# Side-chain swaps in a minibinder against a putative pyrroline-5-carboxylate reductase

The target is a putative pyrroline-5-carboxylate reductase from Bifidobacterium minimum.

Target sequence: MRFGFVGCGNMGGAILSGAISTGVLDKEHVAVFDVSPTVSRHWKDGGISVLGDDEQVTHWADIIILAVKPQDAVEALKQCGAGLDGKVLVSIVAGYSVVRLSRLVTGTPRILRVLPNTPALVREGAFAVSSDSDLRRDELGVVVGVLDALGIVELVPERLIDAVRAGAEKSREL

Starting binder: MDDDEREFFEILIEILENVGSFREAIEAFDKLEEFMEERERRDDGGSKREIRLFRFFRRFFLAQIFENN

The predicted pose of the binder on its target:
């Protein structure tokens, strides 16, 4: 199964680096695109396939990891285009619920929300993964398998992920 | 997901949706933890996973509060 990274900076890069170094993903099954020429050059120099734009990634991959900064997500999803149709879209972008993502995409991907806690350069990451997505069982198993190599994974209701973010925002308002 | 796990997640969601401050959230989590530990001691048997999940989410929630993204 081919993994495509749309955005591969801090968090996306940590996931990709960890997945390659643990051997859970092979370089030949990964392609990336990042709008930053510096980020793209870094991955190309590391032997990772770098494609020309977001849409090339979504056409090539079976599973797309959306790992852009929150301010870049709207434009990145627009640029992903129809290549998302029938694909898996795994989002680690803070502040974008499944409902919001589904309104922004062009096609009809199966969307999985993952809320990471810290970059996982070593096996100390934490990931809250939605348990009630429409991913197929084998698709979810592959994604969870990658994240398990990077840290602790807990499958939880999407509503709990939403509640964690809402509660955290209220709690910051001292 | 079994009925105990569903109940646990619903309690967490209710706490998070209804707390108005960091202090209220911490107090509610502390009381829930005490309740869950007492239930495990009474030979409930099925709460060990719930306590692990609770501790994961408390730590995860605190990290989300202090994250600068």
């Amino acid at each position: 199964m081919r993994f495509g990274f749309v955005g591969c900076g801090n968090m996306g890069g940590a996931i990709l680096s960890g997945a390659i170094s643990t051997g859970v993903l092979d370089k030949e099954h990964v392609a990336v695109f990042d709008v930053s020429p510096t980020v793209s050059r870094h991955w190309k120099d590391g032997g990772i396939s770098v494609l020309g734009d977001d849409e090339q990634v979504t056409h090539w991959a079976d599973i797309i990891i959306l790992a852009v900064k929150p301010q870049d997500a709207v434009e990145a999803l627009k640029q992903c285009g129809a290549g998302l149709d029938g694909k898996v879209l795994v989002s680690i972008v803070a502040g974008y619920s499944v409902v919001r993502l589904s309104r922004l995409v062009t096609g009809t991907p199966r969307i999985l929300r993952v809320l990471p806690n810290t970059p996982a350069l070593v096996r100390e990451g934490a990931f809250a993964v939605s348990s009630d997505s429409d991913l197929r069982r084998d698709e979810l198993g592959v994604v969870v398998g990658v994240l398990d190599a990077l840290g602790i994974v807990e499958l939880v209701p999407e509503r709990l992920i939403d509640a964690v973010r809402a509660g955290a925002e209220k709690s910051r308002e001292l | 997901m079994d009925d105990d796990e569903r109940e646990f997640f619903e309690i967490l969601i209710e706490i998070l949706e209804n707390v108005g401050s960091f202090r209220e959230a911490i107090e509610a989590f502390d009381k829930l933890e005490e309740f869950m530990e007492e239930r495990e001691r009474r030979d409930d048997g099925g709460s060990k996973r719930e306590i692990r999940l609770f501790r994961f989410f408390r730590r995860f929630f605190l990290a989300q509060i202090f994250e600068n993204n």

All structures and binding outcomes described here are computed predictions, not measurements.

## The binder's tail and third helix

The first candidate changes asparagine 69 to serine at the binder's tip, where the asparagine has no lasting contact with the target. Taken on its own, the swap is predicted to be about neutral, and the starting binder remains the working design. Ser69 only grazes the target's Arg172, probably too lightly to matter.

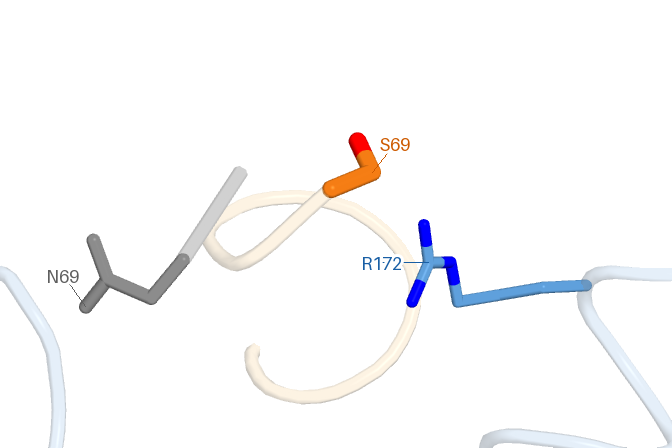
Asparagine 69 to serine near target Arg172, with the old binder overlaid on the new pose, the old side chain gray, the new one orange and the target blue. In every panel, a dashed line is a polar contact in that particular model; the discussion ignores those that don't recur across predictions.

The next candidate combines phenylalanine 57 to tyrosine with glutamate 67 to phenylalanine. Phe57, in the third helix, rests on the target's Val156, Leu160 and Val164, while Glu67 in the tail brushes its Asn117 and Arg172. In sum, the pair is a large predicted setback and is dropped. No reliable pose emerges. Burying a hydroxyl in a nonpolar patch may be costly, but either swap could be responsible.

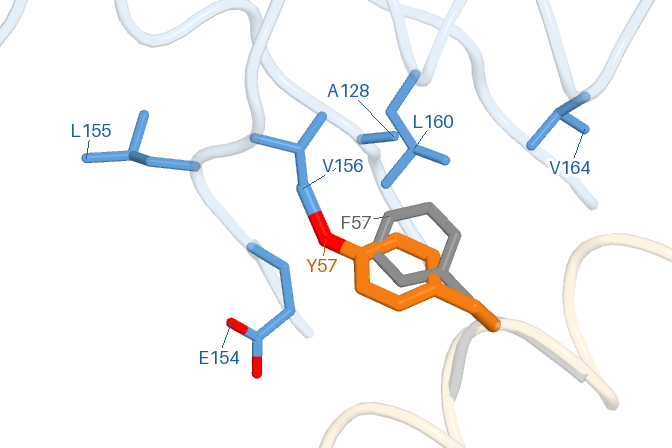
Phenylalanine 57 to tyrosine, with target Val156, Leu160 and Val164.

Phenylalanine 56 to leucine removes a third-helix ring lying against the target's Ala126, Ile152 and Glu154. This swap improves predicted affinity and enters the working design. Leu56 meets target Asn117 and Ala126, and binder Arg49 gains a salt bridge to target Glu154. The smaller side chain may let the helix settle more comfortably.

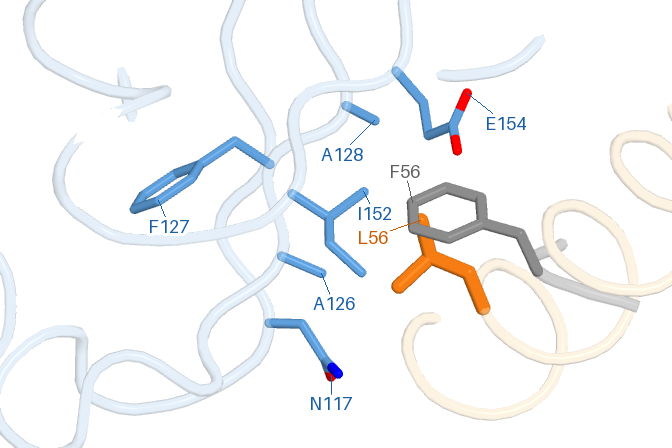
Phenylalanine 56 to leucine, with target Asn117, Ala126, Ile152 and Glu154.

Leucine 53 to glutamine comes together with leucine 56 to methionine. Leu53 touches the target's Glu154, and Leu56 its Asn117 and Ala126. Applied to the working design, the pair strongly disfavors modelled binding and is discarded. The binder cannot be placed with confidence; added polarity at 53 or flexibility at 56 could contribute.

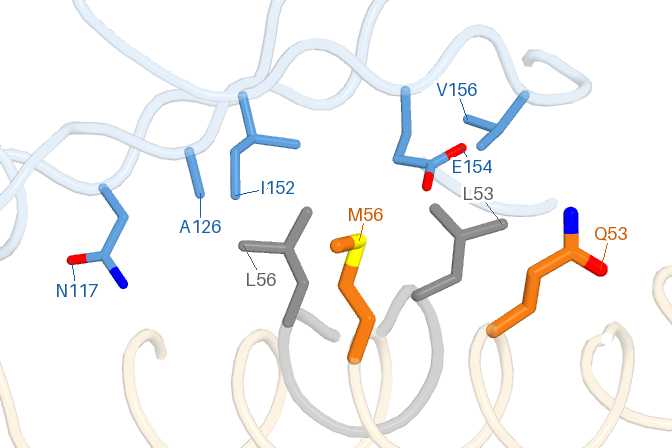
Leucine 53 to glutamine and leucine 56 to methionine, with target Asn117, Ala126 and Glu154.

Glutamine 64 to phenylalanine, late in the third helix, replaces a residue that leans on the target's Arg165 and makes a backbone hydrogen bond to its Arg172. By itself, the swap is predicted to favor binding, and it is kept. Phe64 retains those contacts and reaches target Ala94, Leu115 and Val164, while binder Glu67 gains a salt bridge to Arg165. The ring probably covers nonpolar surface that glutamine leaves open.

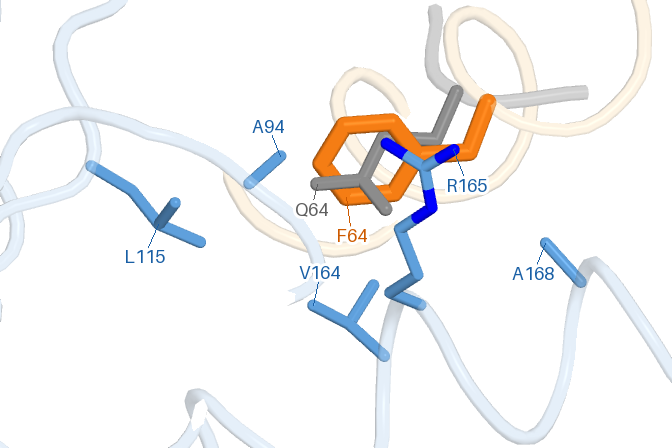
Glutamine 64 to phenylalanine, with target Ala94, Leu115, Val164 and Arg165.

## The hydrophobic center and the target's strands

Phenylalanine 60 to leucine shrinks a third-helix side chain that spans the target's Leu115, Pro116, Asn117, Ala128 and Val164. The computed result is a large setback, so Phe60 stays. Leu60 reaches only Leu115 and Asn117, suggesting that it underfills the site in this setting.

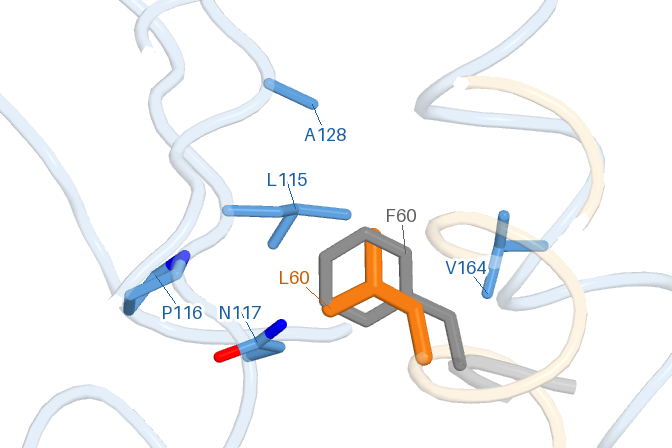
Phenylalanine 60 to leucine, with target Leu115, Pro116, Asn117, Ala128 and Val164.

Phenylalanine 57 to histidine alters the ring now seated on the target's Ala128, Val156, Leu160 and Val164. The swap sharply weakens predicted affinity and is rejected. There is no dependable pose to inspect, but histidine's polar nitrogens would likely find few partners on this greasy surface.

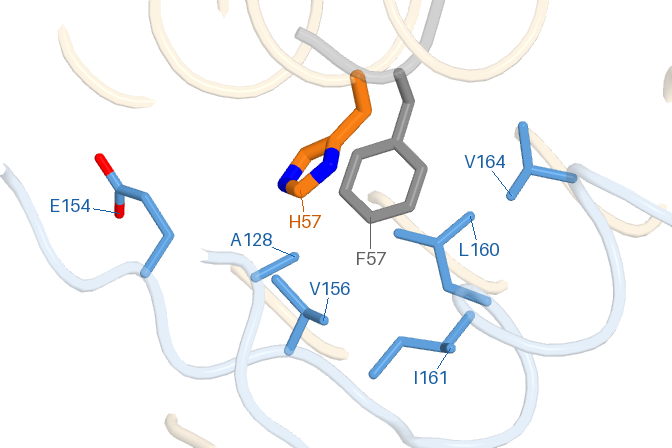
Phenylalanine 57 to histidine, overlaid on the earlier pose, with target Ala128, Val156, Leu160 and Val164.

Phenylalanine 57 to isoleucine puts a branched aliphatic residue at the same patch. In the working design it disfavors modelled binding, though less than histidine does, and is not kept. Ile57 holds target Leu160 and Val164 but misses Ala128 and Val156. The site appears to reward reach as well as hydrophobicity.

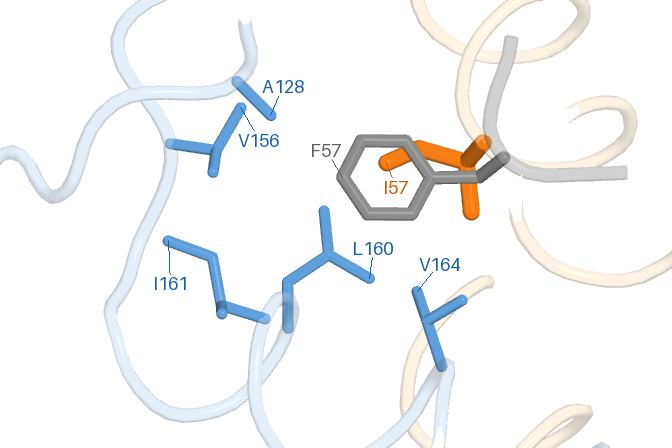
Phenylalanine 57 to isoleucine, with target Ala128, Val156, Leu160 and Val164.

Another candidate pairs phenylalanine 60 to leucine with isoleucine 65 to valine. Phe60 covers the site around the target's Leu115; Ile65, near the helix's end, touches target Ala168 and makes a backbone hydrogen bond to Arg172. Taken together, the swaps are predicted to be roughly neutral, and neither is adopted here.

Leu60 touches only target Leu115, while Val65 rests against Ala168 and Arg172. Binder Val19 and Phe22 gain contacts with target Ser171. Since Leu60 alone is so costly, valine seems to compensate in this pairing, perhaps by changing how the binder sits on the target's helix.

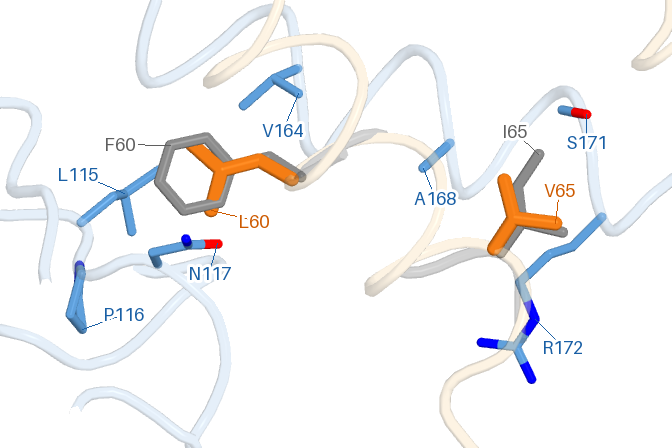
Phenylalanine 60 to leucine and isoleucine 65 to valine, with target Leu115, Ala168 and Arg172.

Leucine 53 to tryptophan enlarges a residue that lies against the target's Glu154. It amounts to a major predicted setback and is dropped. Trp53 spreads over target Ala126, Ala128, Ile152, Glu154 and Val156 and hydrogen-bonds to the Phe127 backbone. However, the pose shifts: binder Arg52 loses its salt bridge to target Glu154, and binder Leu16 leaves target Val164. The bulky ring probably gains its contacts at the expense of the wider fit.

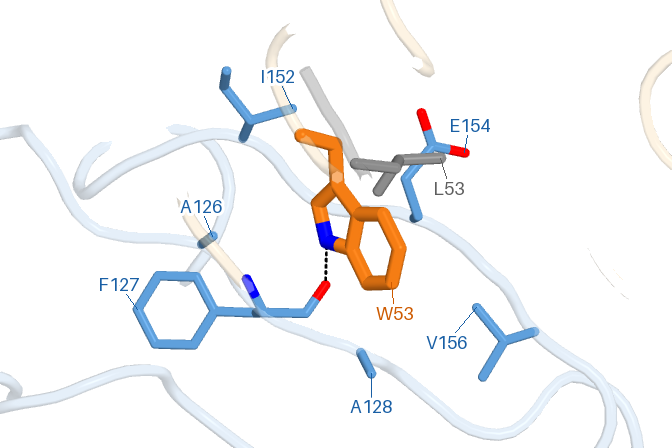
Leucine 53 to tryptophan, with the old binder overlaid on the new pose, beside target Phe127, Ile152 and Glu154.

## The binder's first helix

Isoleucine 11 to alanine trims a first-helix residue with no persistent target contact. The swap leaves expected affinity about as it is and is not carried forward. Ala11 likewise makes no stable contact, which probably explains the indifference.

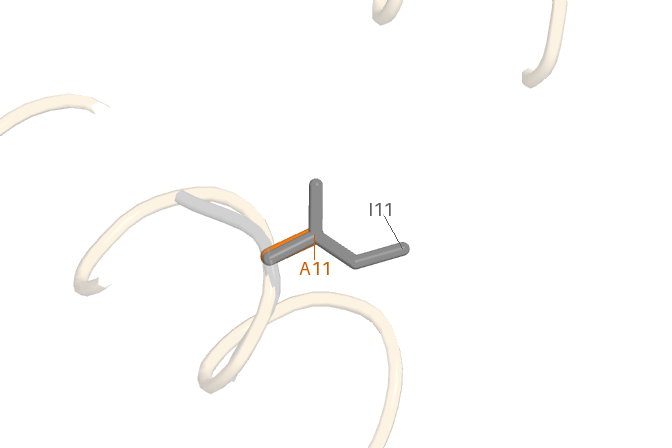
Isoleucine 11 to alanine, with no target residue near enough to draw.

Leucine 16 to phenylalanine is paired with isoleucine 65 to valine. Leu16 sits on the target's Ala163 and Val164, while Ile65 meets its Ala168 and, through a backbone hydrogen bond, Arg172. Applied to the working design, the pair favors predicted binding, and both swaps are kept. The old contacts of both positions persist, with Phe16 adding target Leu160 and Val65 nestling against Arg172. Fuller coverage of the target's helix may be the reason, but neither swap can take the credit alone.

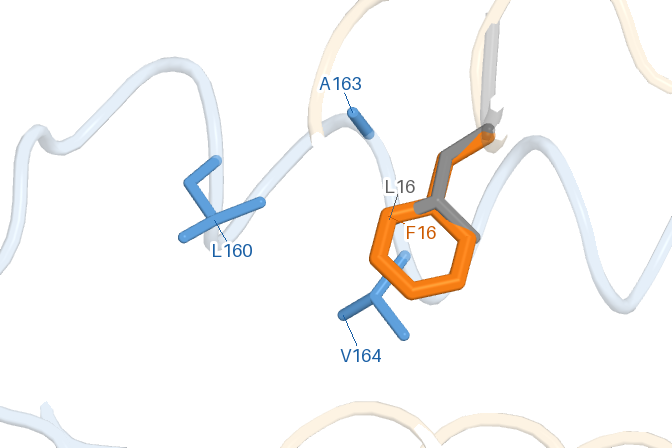
Leucine 16 to phenylalanine, with target Leu160, Ala163 and Val164.

## The target's C-terminal helix and the adjoining patch

Phenylalanine 61 to tyrosine adds a hydroxyl to a third-helix ring lying over the target's Gly167, Ala168 and Ser171. On its own, the swap appears neutral in the prediction, and Phe61 stays. Tyr61 keeps these contacts and hydrogen-bonds to Ser171, a bond that may merely replace one with water.

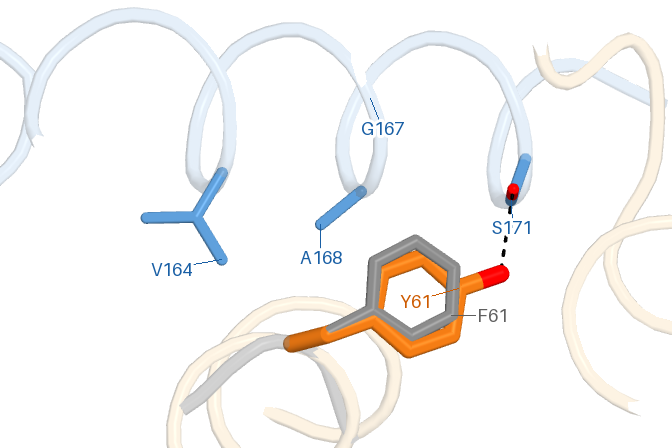
Phenylalanine 61 to tyrosine, with target Gly167, Ala168 and Ser171.

Valine 19 to aspartate puts a charge in the loop after the first helix, where valine skims the target's Gly167, Lys170 and Ser171. The modelled outcome is a severe setback, and the swap is discarded. Asp19 keeps only a faint contact with Lys170. Such light contacts do not explain the size of the loss, though stripping water from the carboxylate may contribute.

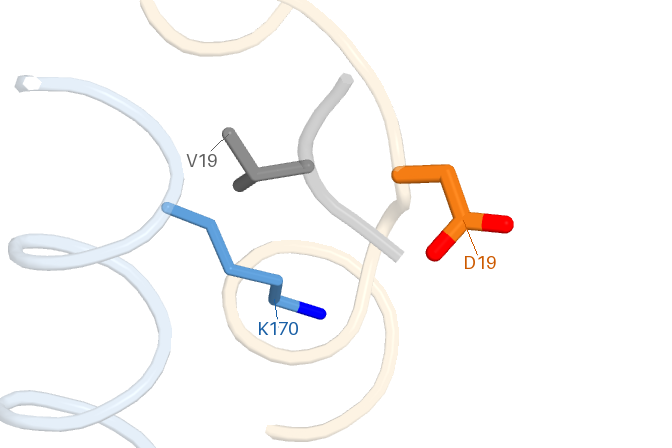
Valine 19 to aspartate near target Lys170, with the old binder overlaid on the new pose.

Valine 65 to glutamate changes the residue set against the target's Ala168 and Arg172. The swap weakens predicted affinity, so Val65 remains. Glu65 gives up that packing and the backbone hydrogen bond, and only brushes target Arg165. Despite the nearby arginines, no salt bridge forms, and the site seems to prefer a nonpolar side chain.

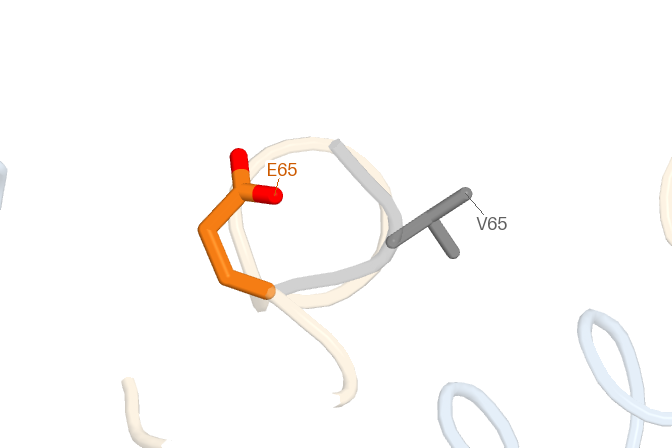
Valine 65 to glutamate, with the old binder overlaid on the new pose and no target residue close enough to draw.

Phenylalanine 61 to threonine puts a small polar residue in place of the ring over the target's Gly167, Ala168 and Ser171. Introduced into the working design, it strongly disfavors computed binding and is rejected. Thr61 has no lasting target contact. Binder Phe22 now meets Gly167 and Ala168, but binder Phe64 loses target Ala94, Leu115 and Val164. Given that tyrosine is tolerated, this flat stretch probably needs a broad ring.

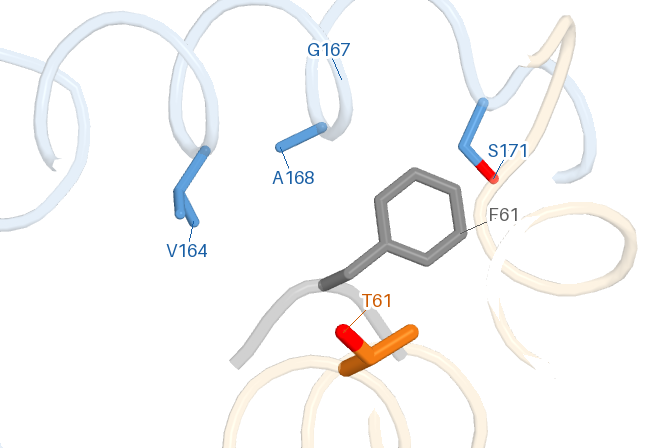
Phenylalanine 61 to threonine, with target Gly167, Ala168 and Ser171.

Phenylalanine 60 to aspartate replaces the ring contacting the target's Leu115, Pro116, Asn117 and Ala128. The prediction is a large setback, and the swap is dropped. No trustworthy pose results, plausibly because a short, charged side chain can neither fill this largely nonpolar site nor tolerate burial there.

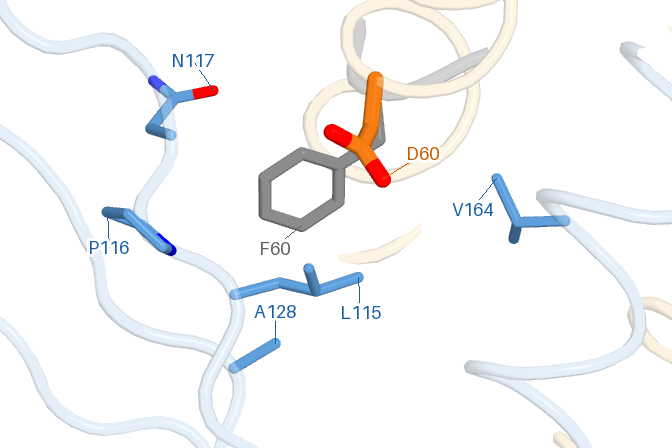
Phenylalanine 60 to aspartate, with target Leu115, Pro116, Asn117 and Ala128.

## The interface as a whole

The best design carries leucine 16 to phenylalanine, phenylalanine 56 to leucine, glutamine 64 to phenylalanine and isoleucine 65 to valine. Its predicted binding is far better than that of the starting binder.

Final binder: MDDDEREFFEILIEIFENVGSFREAIEAFDKLEEFMEERERRDDGGSKREIRLFRLFRRFFLAFVFENN

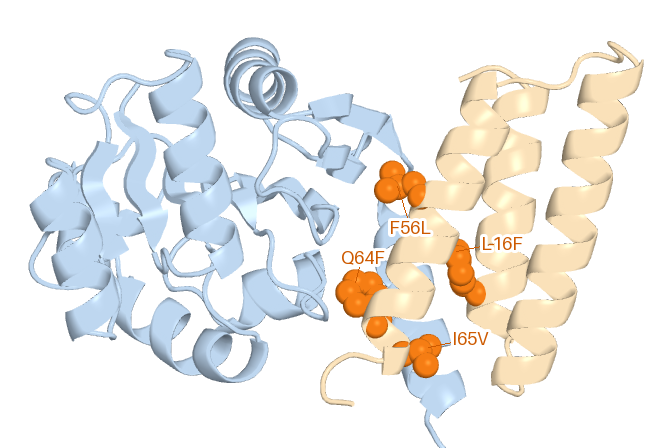
The final complex, with the target pale blue, the binder pale orange and the side chains that differ from the start as orange spheres.

The predictions favor an aromatic face on the binder's third helix. Phe57 covers the target's Val156, Leu160 and Val164, Phe60 and Phe64 gather around its Leu115, and phenylalanine or tyrosine at 61 lies over its Gly167 and Ala168. Leucine suits binder positions 53 and 56, facing the target's strands, and Phe16 and Val65 are favored as a pair. In the modelled complex, binder Phe9, Leu12 and Ile13 also enclose target Leu160. Salt bridges link binder Glu17 to target Arg159, binder Arg49 and Arg52 to target Glu154, and binder Glu67 to target Arg165, though no swap isolates their value.

The predictions disfavor smaller side chains at binder positions 57, 60 and 61, especially polar ones; leucine at 60 is tolerated only alongside valine at 65. They also disfavor acidic residues at 19 and 65, and tryptophan at 53, where extra contacts come with a displaced binder.